Mutation trials on a nanobody against a DUF2795 domain-containing protein

The target was a DUF2795 domain-containing protein from an Armatimonadota bacterium.

Target sequence: MPEIDDLIVRVATFAEMFDYPSSKQDLLQMANEQQFPDDILNLLEELPNIHYTLETEVVEAIMEVISERAQA

Starting nanobody, numbered sequentially rather than by an antibody scheme: QVQLQESGGGLVQAGGSLRLSCAKSGRTVVLYEYGWFRQAPGKEREFVAAINLVVGPTNYADSVKGRFTILRDKGMNTAYLQMNSLEPEDTAVYYCAAIAIYRIRYDTFDFWGQGTQVTVSS

The predicted pose of the binder on its target:
């Protein structure tokens, strides 16, 4: 799925830009301040409300959001 | 820094069931796909099943369709192979493999476990 693959690559790129560790709320604040694209912001809004310690945790959580939406 | 470890292998009678698990250790790499492969003595390694962790089909070798099911957990750290209606011909070392997201455009399994033996007796 080239569109999904491209989205995952973009998500990984943006996740590297955050400071860790961070709460969901702090990730959203940083993303808004840095004017992340609306599609990325919409995905971040769907993150579980937990504490994120590495960018890989954010990427995995977003991949799960994408997967759940595609299967619903 | 990523390691895959299989478990759940063993001896089972024909017609029986086993569930294999594959656990990812290490937190620095995000996986995109898990696969299961097997190798019987004197034979080439063959594909068994694969599951995409985001969006995409599960795939099965014809020899296992309807009998084996590949599954994964929510956290993307574990894949499973549910093996039902086992036959002596399923006897092999089973390997877990994975593709990382940084290899997404190459579509090659770069990470491999050490294998777990499955033996199906008559």
């Amino acid at each position: 799925m080239p569109e999904i693959d491209d989205l995952i690559v973009r998500v990984a790129t943006f996740a590297e830009m955050f400071d860790y560790p961070s709460s969901k709320q702090d990730l959203l604040q940083m993303a808004n301040e840095q004017q992340f694209p609306d599609d990325i912001l919409n995905l971040l809004e769907e993150l579980p409300n937990i504490h994120y310690t590495l960018e890989t945790e954010v990427v995995e959580a977003i991949m799960e959001v994408i997967s759940e939406r595609a299967q619903a | 820094q990523v390691q895959l470890q299989e478990s759940g292998g063993g001896l089972v009678q024909a017609g029986g069931s086993l569930r294999l698990s594959c656990a990812k250790s290490g937190r620095t790499v995000v996986l995109y796909e898990y696969g299961w492969f097997r190798q019987a003595p004197g034979k080439e390694r063959e594909f068994v099943a694969a599951i995409n962790l985001v969006v995409g089909p599960t795939n099965y070798a014809d020899s296992v369709k309807g009998r084996f099911t590949i599954l994964r957990d929510k956290g993307m750290n574990t894949a499973y192979l549910q093996m039902n209606s086992l036959e002596p011909e399923d006897t092999a070392v089973y390997y877990c493999a994975a593709i990382a997201i940084y290899r997404i455009r190459y579509d090659t399994f770069d990470f491999w476990g050490q294998g777990t033996q499955v033996t199906v007796s008559s």

All structures and outcomes described here were predicted by computation, and none was measured in an experiment.

Trial 1 made L31V+I101V in the starting design, and computed binding went up. In CDR1, residue 31 only grazed target M63 before and after, while in CDR3, V101 kept the isoleucine's packing against target I8 and M63. Binder K24 lost its salt bridge to target E60. These contacts did not explain the gain, and neither mutation could be credited alone. The pair was carried forward as the running best.

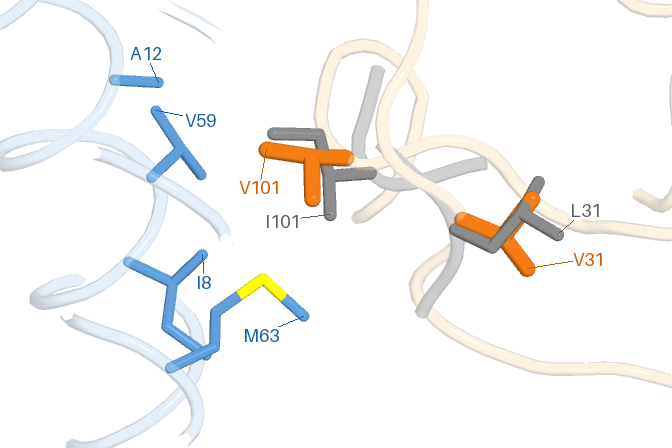
L31V+I101V beside target I8, A12, V59 and M63, with old side chains in gray, new ones in orange and target residues in blue. Throughout, dashed lines are the polar contacts of just the one model drawn; the text follows the consensus of the predictions, so the two can differ.

Trial 2 introduced Y102S in CDR3, and computed binding rose. Neither the tyrosine nor the serine made a lasting contact with the target. A small polar side chain may have suited the loop's conformation better than a bulky ring, but the contacts offered no direct explanation. Y102S became part of the running best.

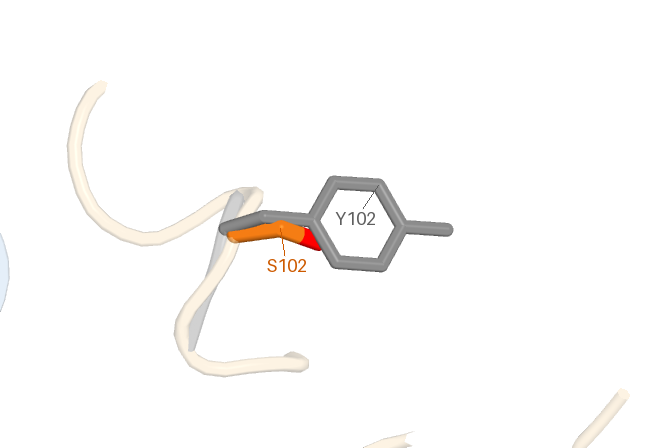
Y102S, with no target residue near enough to be drawn.

In trial 3, V54Q in CDR2 sent computed binding far down. The valine had rested against target M63 and I66, with a backbone hydrogen bond to target S67. With glutamine, the nanobody could not be placed on the target with confidence. A longer side chain ending in a polar amide was probably a poor match for this nonpolar helical surface, and V54 stayed.

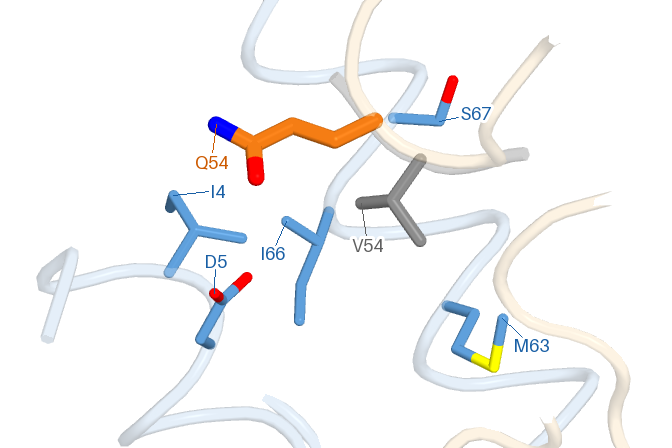
V54Q laid onto the earlier design's pose, with target I4, D5, M63, I66 and S67.

Trial 4 tested I104V in CDR3, which left computed binding about level. The isoleucine had packed against target D5, I8 and V9, whereas the shorter valine reached only D5. Binder R105 gained packing on target V9, perhaps making up part of the difference, and framework R72 lost its salt bridge to target E64. A smaller hydrophobic residue was tolerated but brought no advantage, so the running best kept I104.

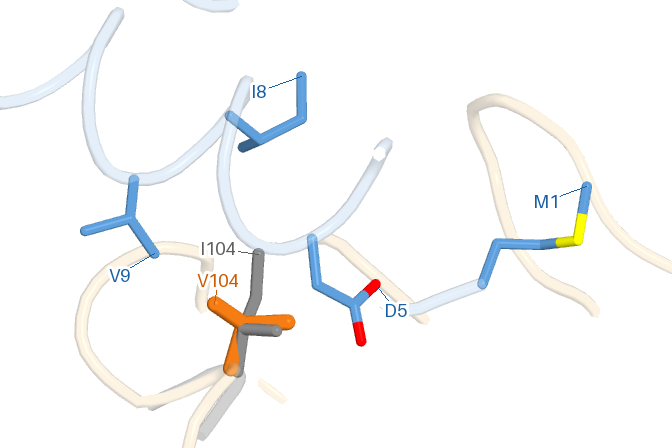
I104V with target M1, D5, I8 and V9.

With L53I in CDR2, trial 5 lowered computed binding. The leucine had just brushed target S67, and the isoleucine lay as loosely by M63 and S67. More changed around it. Binder R72 traded its salt bridge to target E64 for a hydrogen bond to S67, while binder M76 and I104 lost packing on target E60 and V9, respectively. Binder K24 regained its salt bridge to target E60, and binder V54 gained packing on target S67. Branching closer to the backbone may have shifted how the nanobody sat. The mutation was dropped.

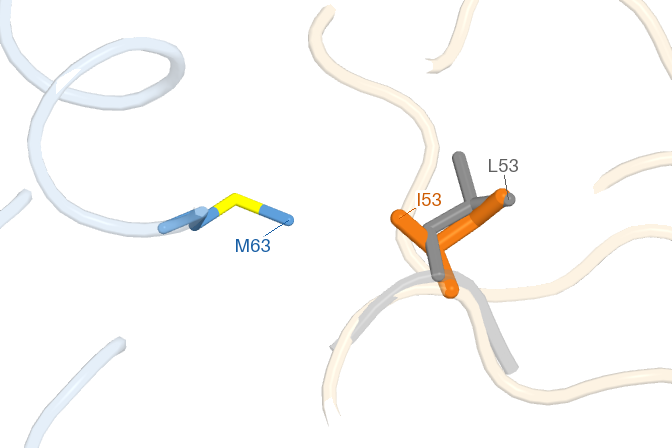
L53I with target M63.

Trial 6 combined V30I+Y32I in CDR1, and computed binding fell steeply. V30 had packed against target T56, V59, E60 and M63, and I30 kept these except E60. I32 packed on target D5 and M63 but had no hydroxyl to replace the tyrosine's hydrogen bond to D5. CDR3 also rearranged: V101 left target M63 and I104 left target D5 and I8, while binder Y106 picked up target D5, D6 and V9. The new side chains may have disturbed the fit of the neighboring loop, though their effects could not be separated. Neither was kept.

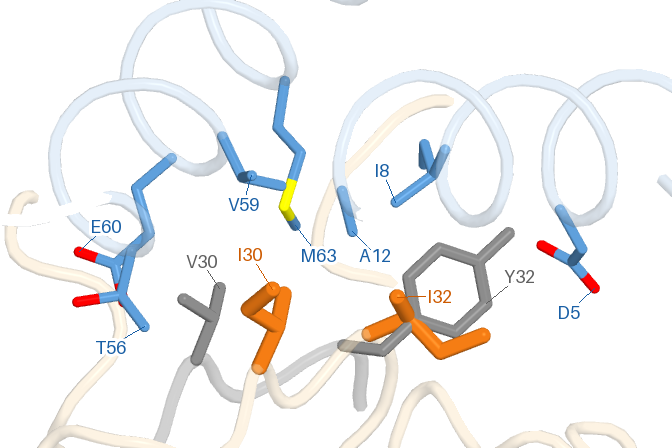
V30I+Y32I with target D5, I8, A12, T56, V59, E60 and M63.

Trial 7 paired V101I+I104T in CDR3, and computed binding went down by a large margin. I101 packed on target I8 and M63 as the valine had, but T104 gave up the isoleucine's hold on target D5, I8 and V9. A new salt bridge from binder R103 to target E16 and packing of binder Y106 on target V9 did not compensate. Since the similarly sized valine had been tolerated at 104, threonine's polarity was a plausible cause, although V101I may have contributed. The running best was unchanged.

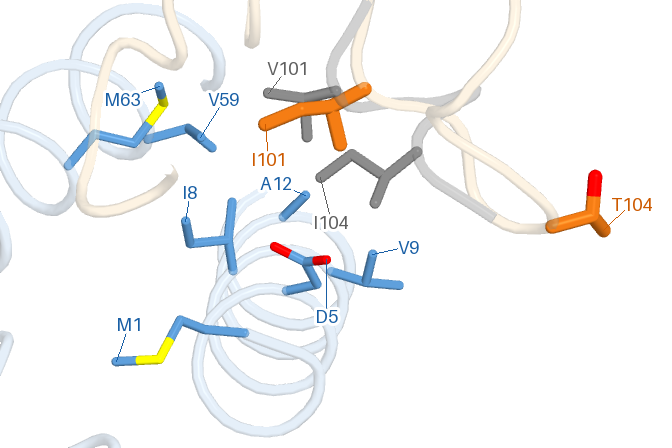
V101I+I104T with target M1, D5, I8, V9, A12, V59 and M63.

After T28H+Y32H in CDR1, computed binding in trial 8 stayed about the same. Residue 28 remained at the margin, skimming target T56 as threonine and target L54 and T56 as histidine. H32 replaced the tyrosine's hydrogen bond and packing at target D5 with faint contacts to D5, I8 and M63, and binder I104 lost packing on target I8 and V9. The hydrogen bond therefore appeared dispensable, at least in this pairing. The mutations were not adopted.

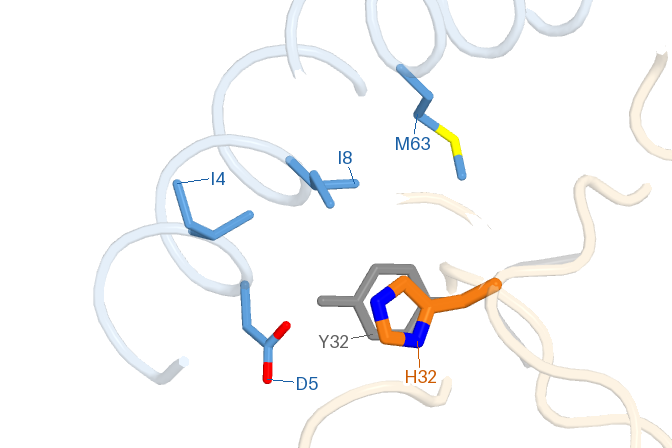
Y32H with target I4, D5, I8 and M63.

Trial 9 placed V30K in CDR1, and computed binding dropped sharply. The valine had nestled among T56, V59, E60 and M63 on a target helix, and the lysine variant had no reliable bound arrangement. Although target E60 and E64 offered opposite charges nearby, the site seemed to need compact nonpolar packing, which a long, charged side chain would supply poorly. V30 was retained.

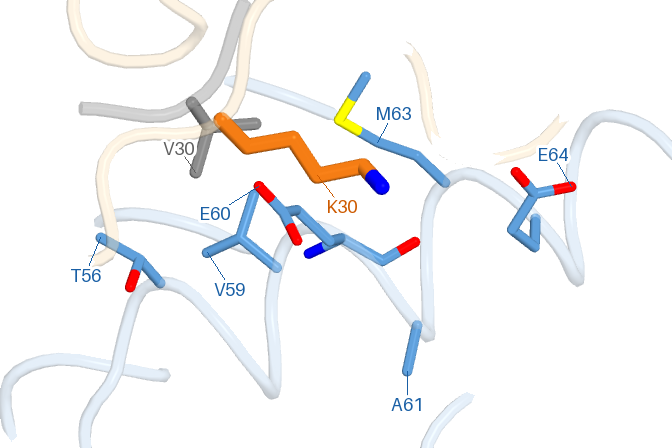
V30K laid onto the earlier design's pose, with target T56, V59, E60, A61, M63 and E64.

Trial 10 made V30T at the same position, and computed binding went far down. No trustworthy placement of the nanobody emerged. Threonine has nearly the shape of valine, with a hydroxyl in place of a methyl group, so the result pointed to polarity more than size. Burying that hydroxyl against target V59 and M63 would probably cost it hydrogen bonds to water with little in return. The valine again stayed.

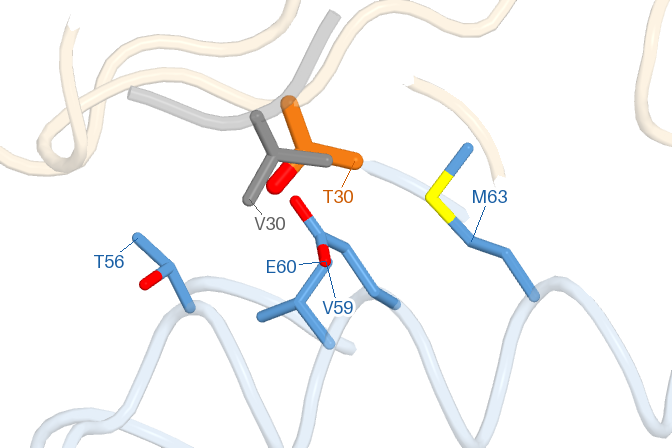
V30T with target T56, V59, E60 and M63.

In trial 11, V31P in CDR1 brought computed binding down heavily. The valine had made only glancing contact with target M63, and the proline had no stable contact at all. More tellingly, binder V30 and V101 both lost their packing on target M63. Proline restricts the backbone and removes its amide hydrogen, so it may have bent the loop and displaced residues that did more of the packing. It was not carried forward.

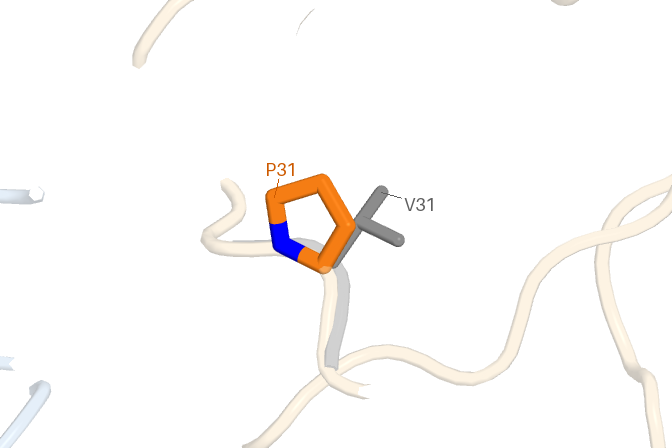
V31P with the old binder laid onto the new pose and no target residue close enough to be drawn.

Trial 12 tried V101L in CDR3, and computed binding held roughly steady. Leucine kept the valine's packing on target I8 but not on M63. Binder Y32 also stopped packing on target D5, and binder I104 on target I8 and V9. Why these losses cost so little was unclear, but the position evidently had room for another aliphatic side chain. The running best kept V101.

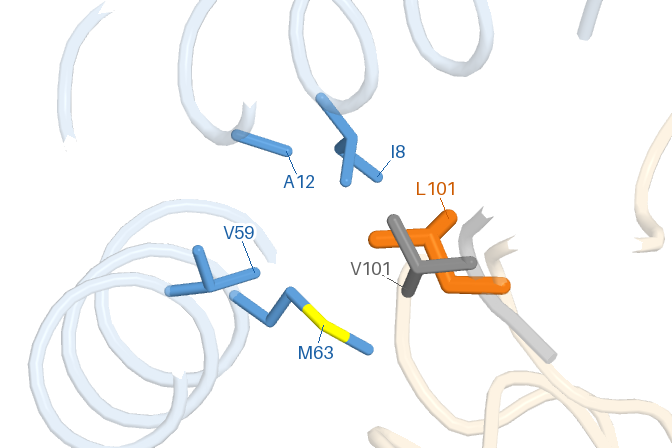
V101L with target I8, A12, V59 and M63.

Trial 13 introduced Y106S in CDR3, and computed binding went up. Neither side chain was in steady contact with the target, so the interface gave no direct reason for the gain. As at position 102, serine replaced a tyrosine that was not engaging the target, which may have helped the loop settle around its contacting residues. Y106S joined the running best.

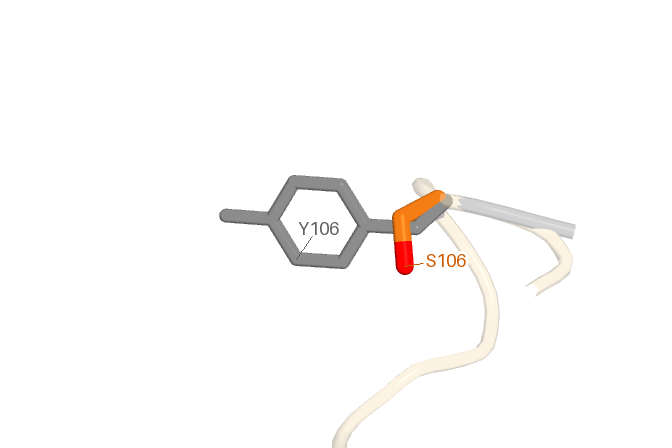
Y106S, with no target residue near enough to be drawn.

With V54F in CDR2, computed binding went down in trial 14. In the running best, V54 packed against target I4, I8, M63 and I66 and made a backbone hydrogen bond to target S67. Phenylalanine preserved all of this, but binder Y32 and I104 both lost their packing on target I8. The ring seemed to match the nonpolar chemistry of the site while being too bulky to let the other loops sit as closely. V54 was kept.

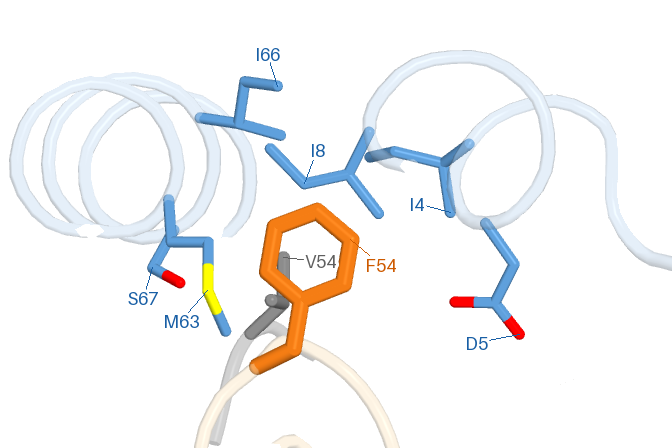
V54F with target I4, D5, I8, M63, I66 and S67.

Trial 15 combined R27H+Y32N in CDR1, and computed binding declined. H27 retained the packing on target L54 and the backbone hydrogen bond to T56, but lost the arginine's hydrogen bond to target T53 and salt bridge to E57, as might be expected of a shorter, mostly neutral residue. N32 gave up the tyrosine's contacts with target D5 and only brushed I8 and M63. Binder V54 and I104 also lost packing on target I4 and V9, respectively. Either mutation could have caused the decline, and both were dropped.

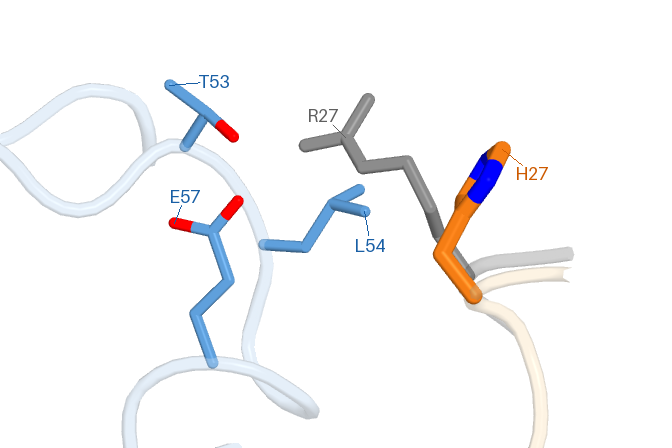
R27H with target T53, L54 and E57.

Trial 16 made I104N in CDR3, and computed binding fell a long way. The isoleucine had lain across target D5, I8 and V9, whereas the asparagine found no lasting partner. Binder R103 formed a salt bridge with target E16, as it had in trial 7, again without rescuing the design. This single mutation strengthened the inference that position 104 needed a nonpolar side chain against this helix. I104 remained.

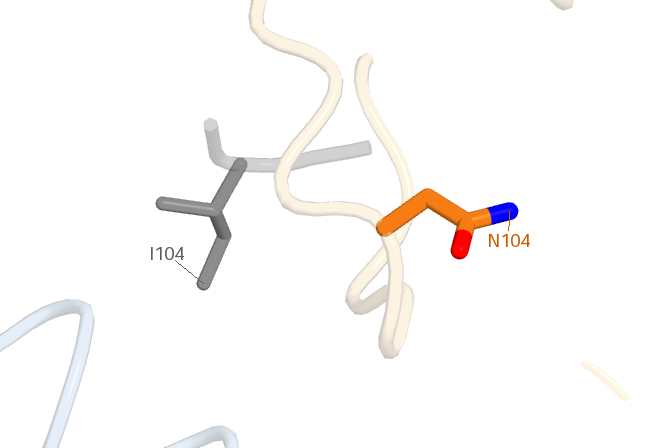
I104N with the old binder laid onto the new pose and no target residue close enough to be drawn.

In trial 17, L53F in CDR2 drove computed binding sharply down. Where leucine had scarcely reached target S67, phenylalanine packed on target M63 and E64. Binder Y32 also gained packing on target M63, and binder V101 on target V59. However, binder V54 lost target M63, binder V55 lost target I4, and framework M76 lost target E60. The ring appeared to make its contacts by displacing better ones, and the leucine was retained.

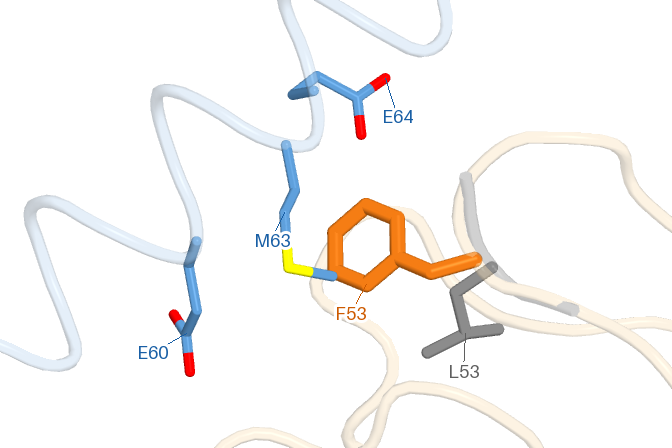
L53F with target E60, M63 and E64.

Trial 18 tested V54N in CDR2, and computed binding went far down. The valine had bridged target I4 and I8 on one helix and M63 and I66 on another, while the asparagine variant yielded no dependable complex. Both amides tried here fared worse than the larger phenylalanine, suggesting that polarity cost more than bulk. The running best stood.

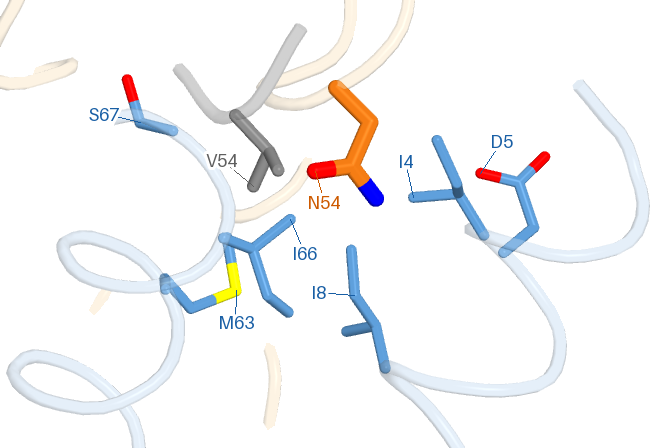
V54N with target I4, D5, I8, M63, I66 and S67.

The overall best was the design from trial 13, carrying L31V+I101V+Y102S+Y106S. Its computed binding was far above that of the starting nanobody, and its interface was predicted with confidence.

Final sequence: QVQLQESGGGLVQAGGSLRLSCAKSGRTVVVYEYGWFRQAPGKEREFVAAINLVVGPTNYADSVKGRFTILRDKGMNTAYLQMNSLEPEDTAVYYCAAIAVSRIRSDTFDFWGQGTQVTVSS

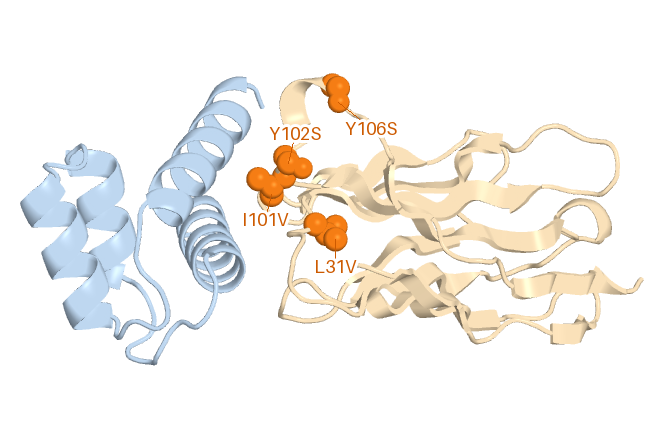
The final complex, with the target in pale blue, the binder in pale orange and the side chains that differ from the start as orange spheres.

The predictions favored a binder that covered the target's nonpolar helical surface around I8 and M63 with modestly sized aliphatic side chains. Valine was the best residue tried at binder positions 30 and 54. Position 101 accepted valine or leucine, and 104 accepted isoleucine or valine. Binder V55, on target M1 and I4, and framework M76, on target E60, M63 and E64, extended this packing but were never varied.

Around that core, the favored design met acidic residues with polar partners: binder R27 with target E57, binder R105 with target D6, and binder Y32 with target D5. None was mutated alone, so their individual worth remained uncertain, and histidine was tolerated at 32 alongside T28H. Every gain in predicted binding came with smaller side chains, most clearly serine in place of the noncontacting CDR3 tyrosines at 102 and 106.

The predictions disfavored polar residues at binder positions 30, 54 and 104, including lysine at 30 despite the acidic neighborhood. They also weighed against proline at 31, phenylalanine at 54, the V30I+Y32I and R27H+Y32N pairs, and replacing binder L53 with isoleucine or phenylalanine. New contacts did not improve computed binding when they came at the expense of the existing hydrophobic packing.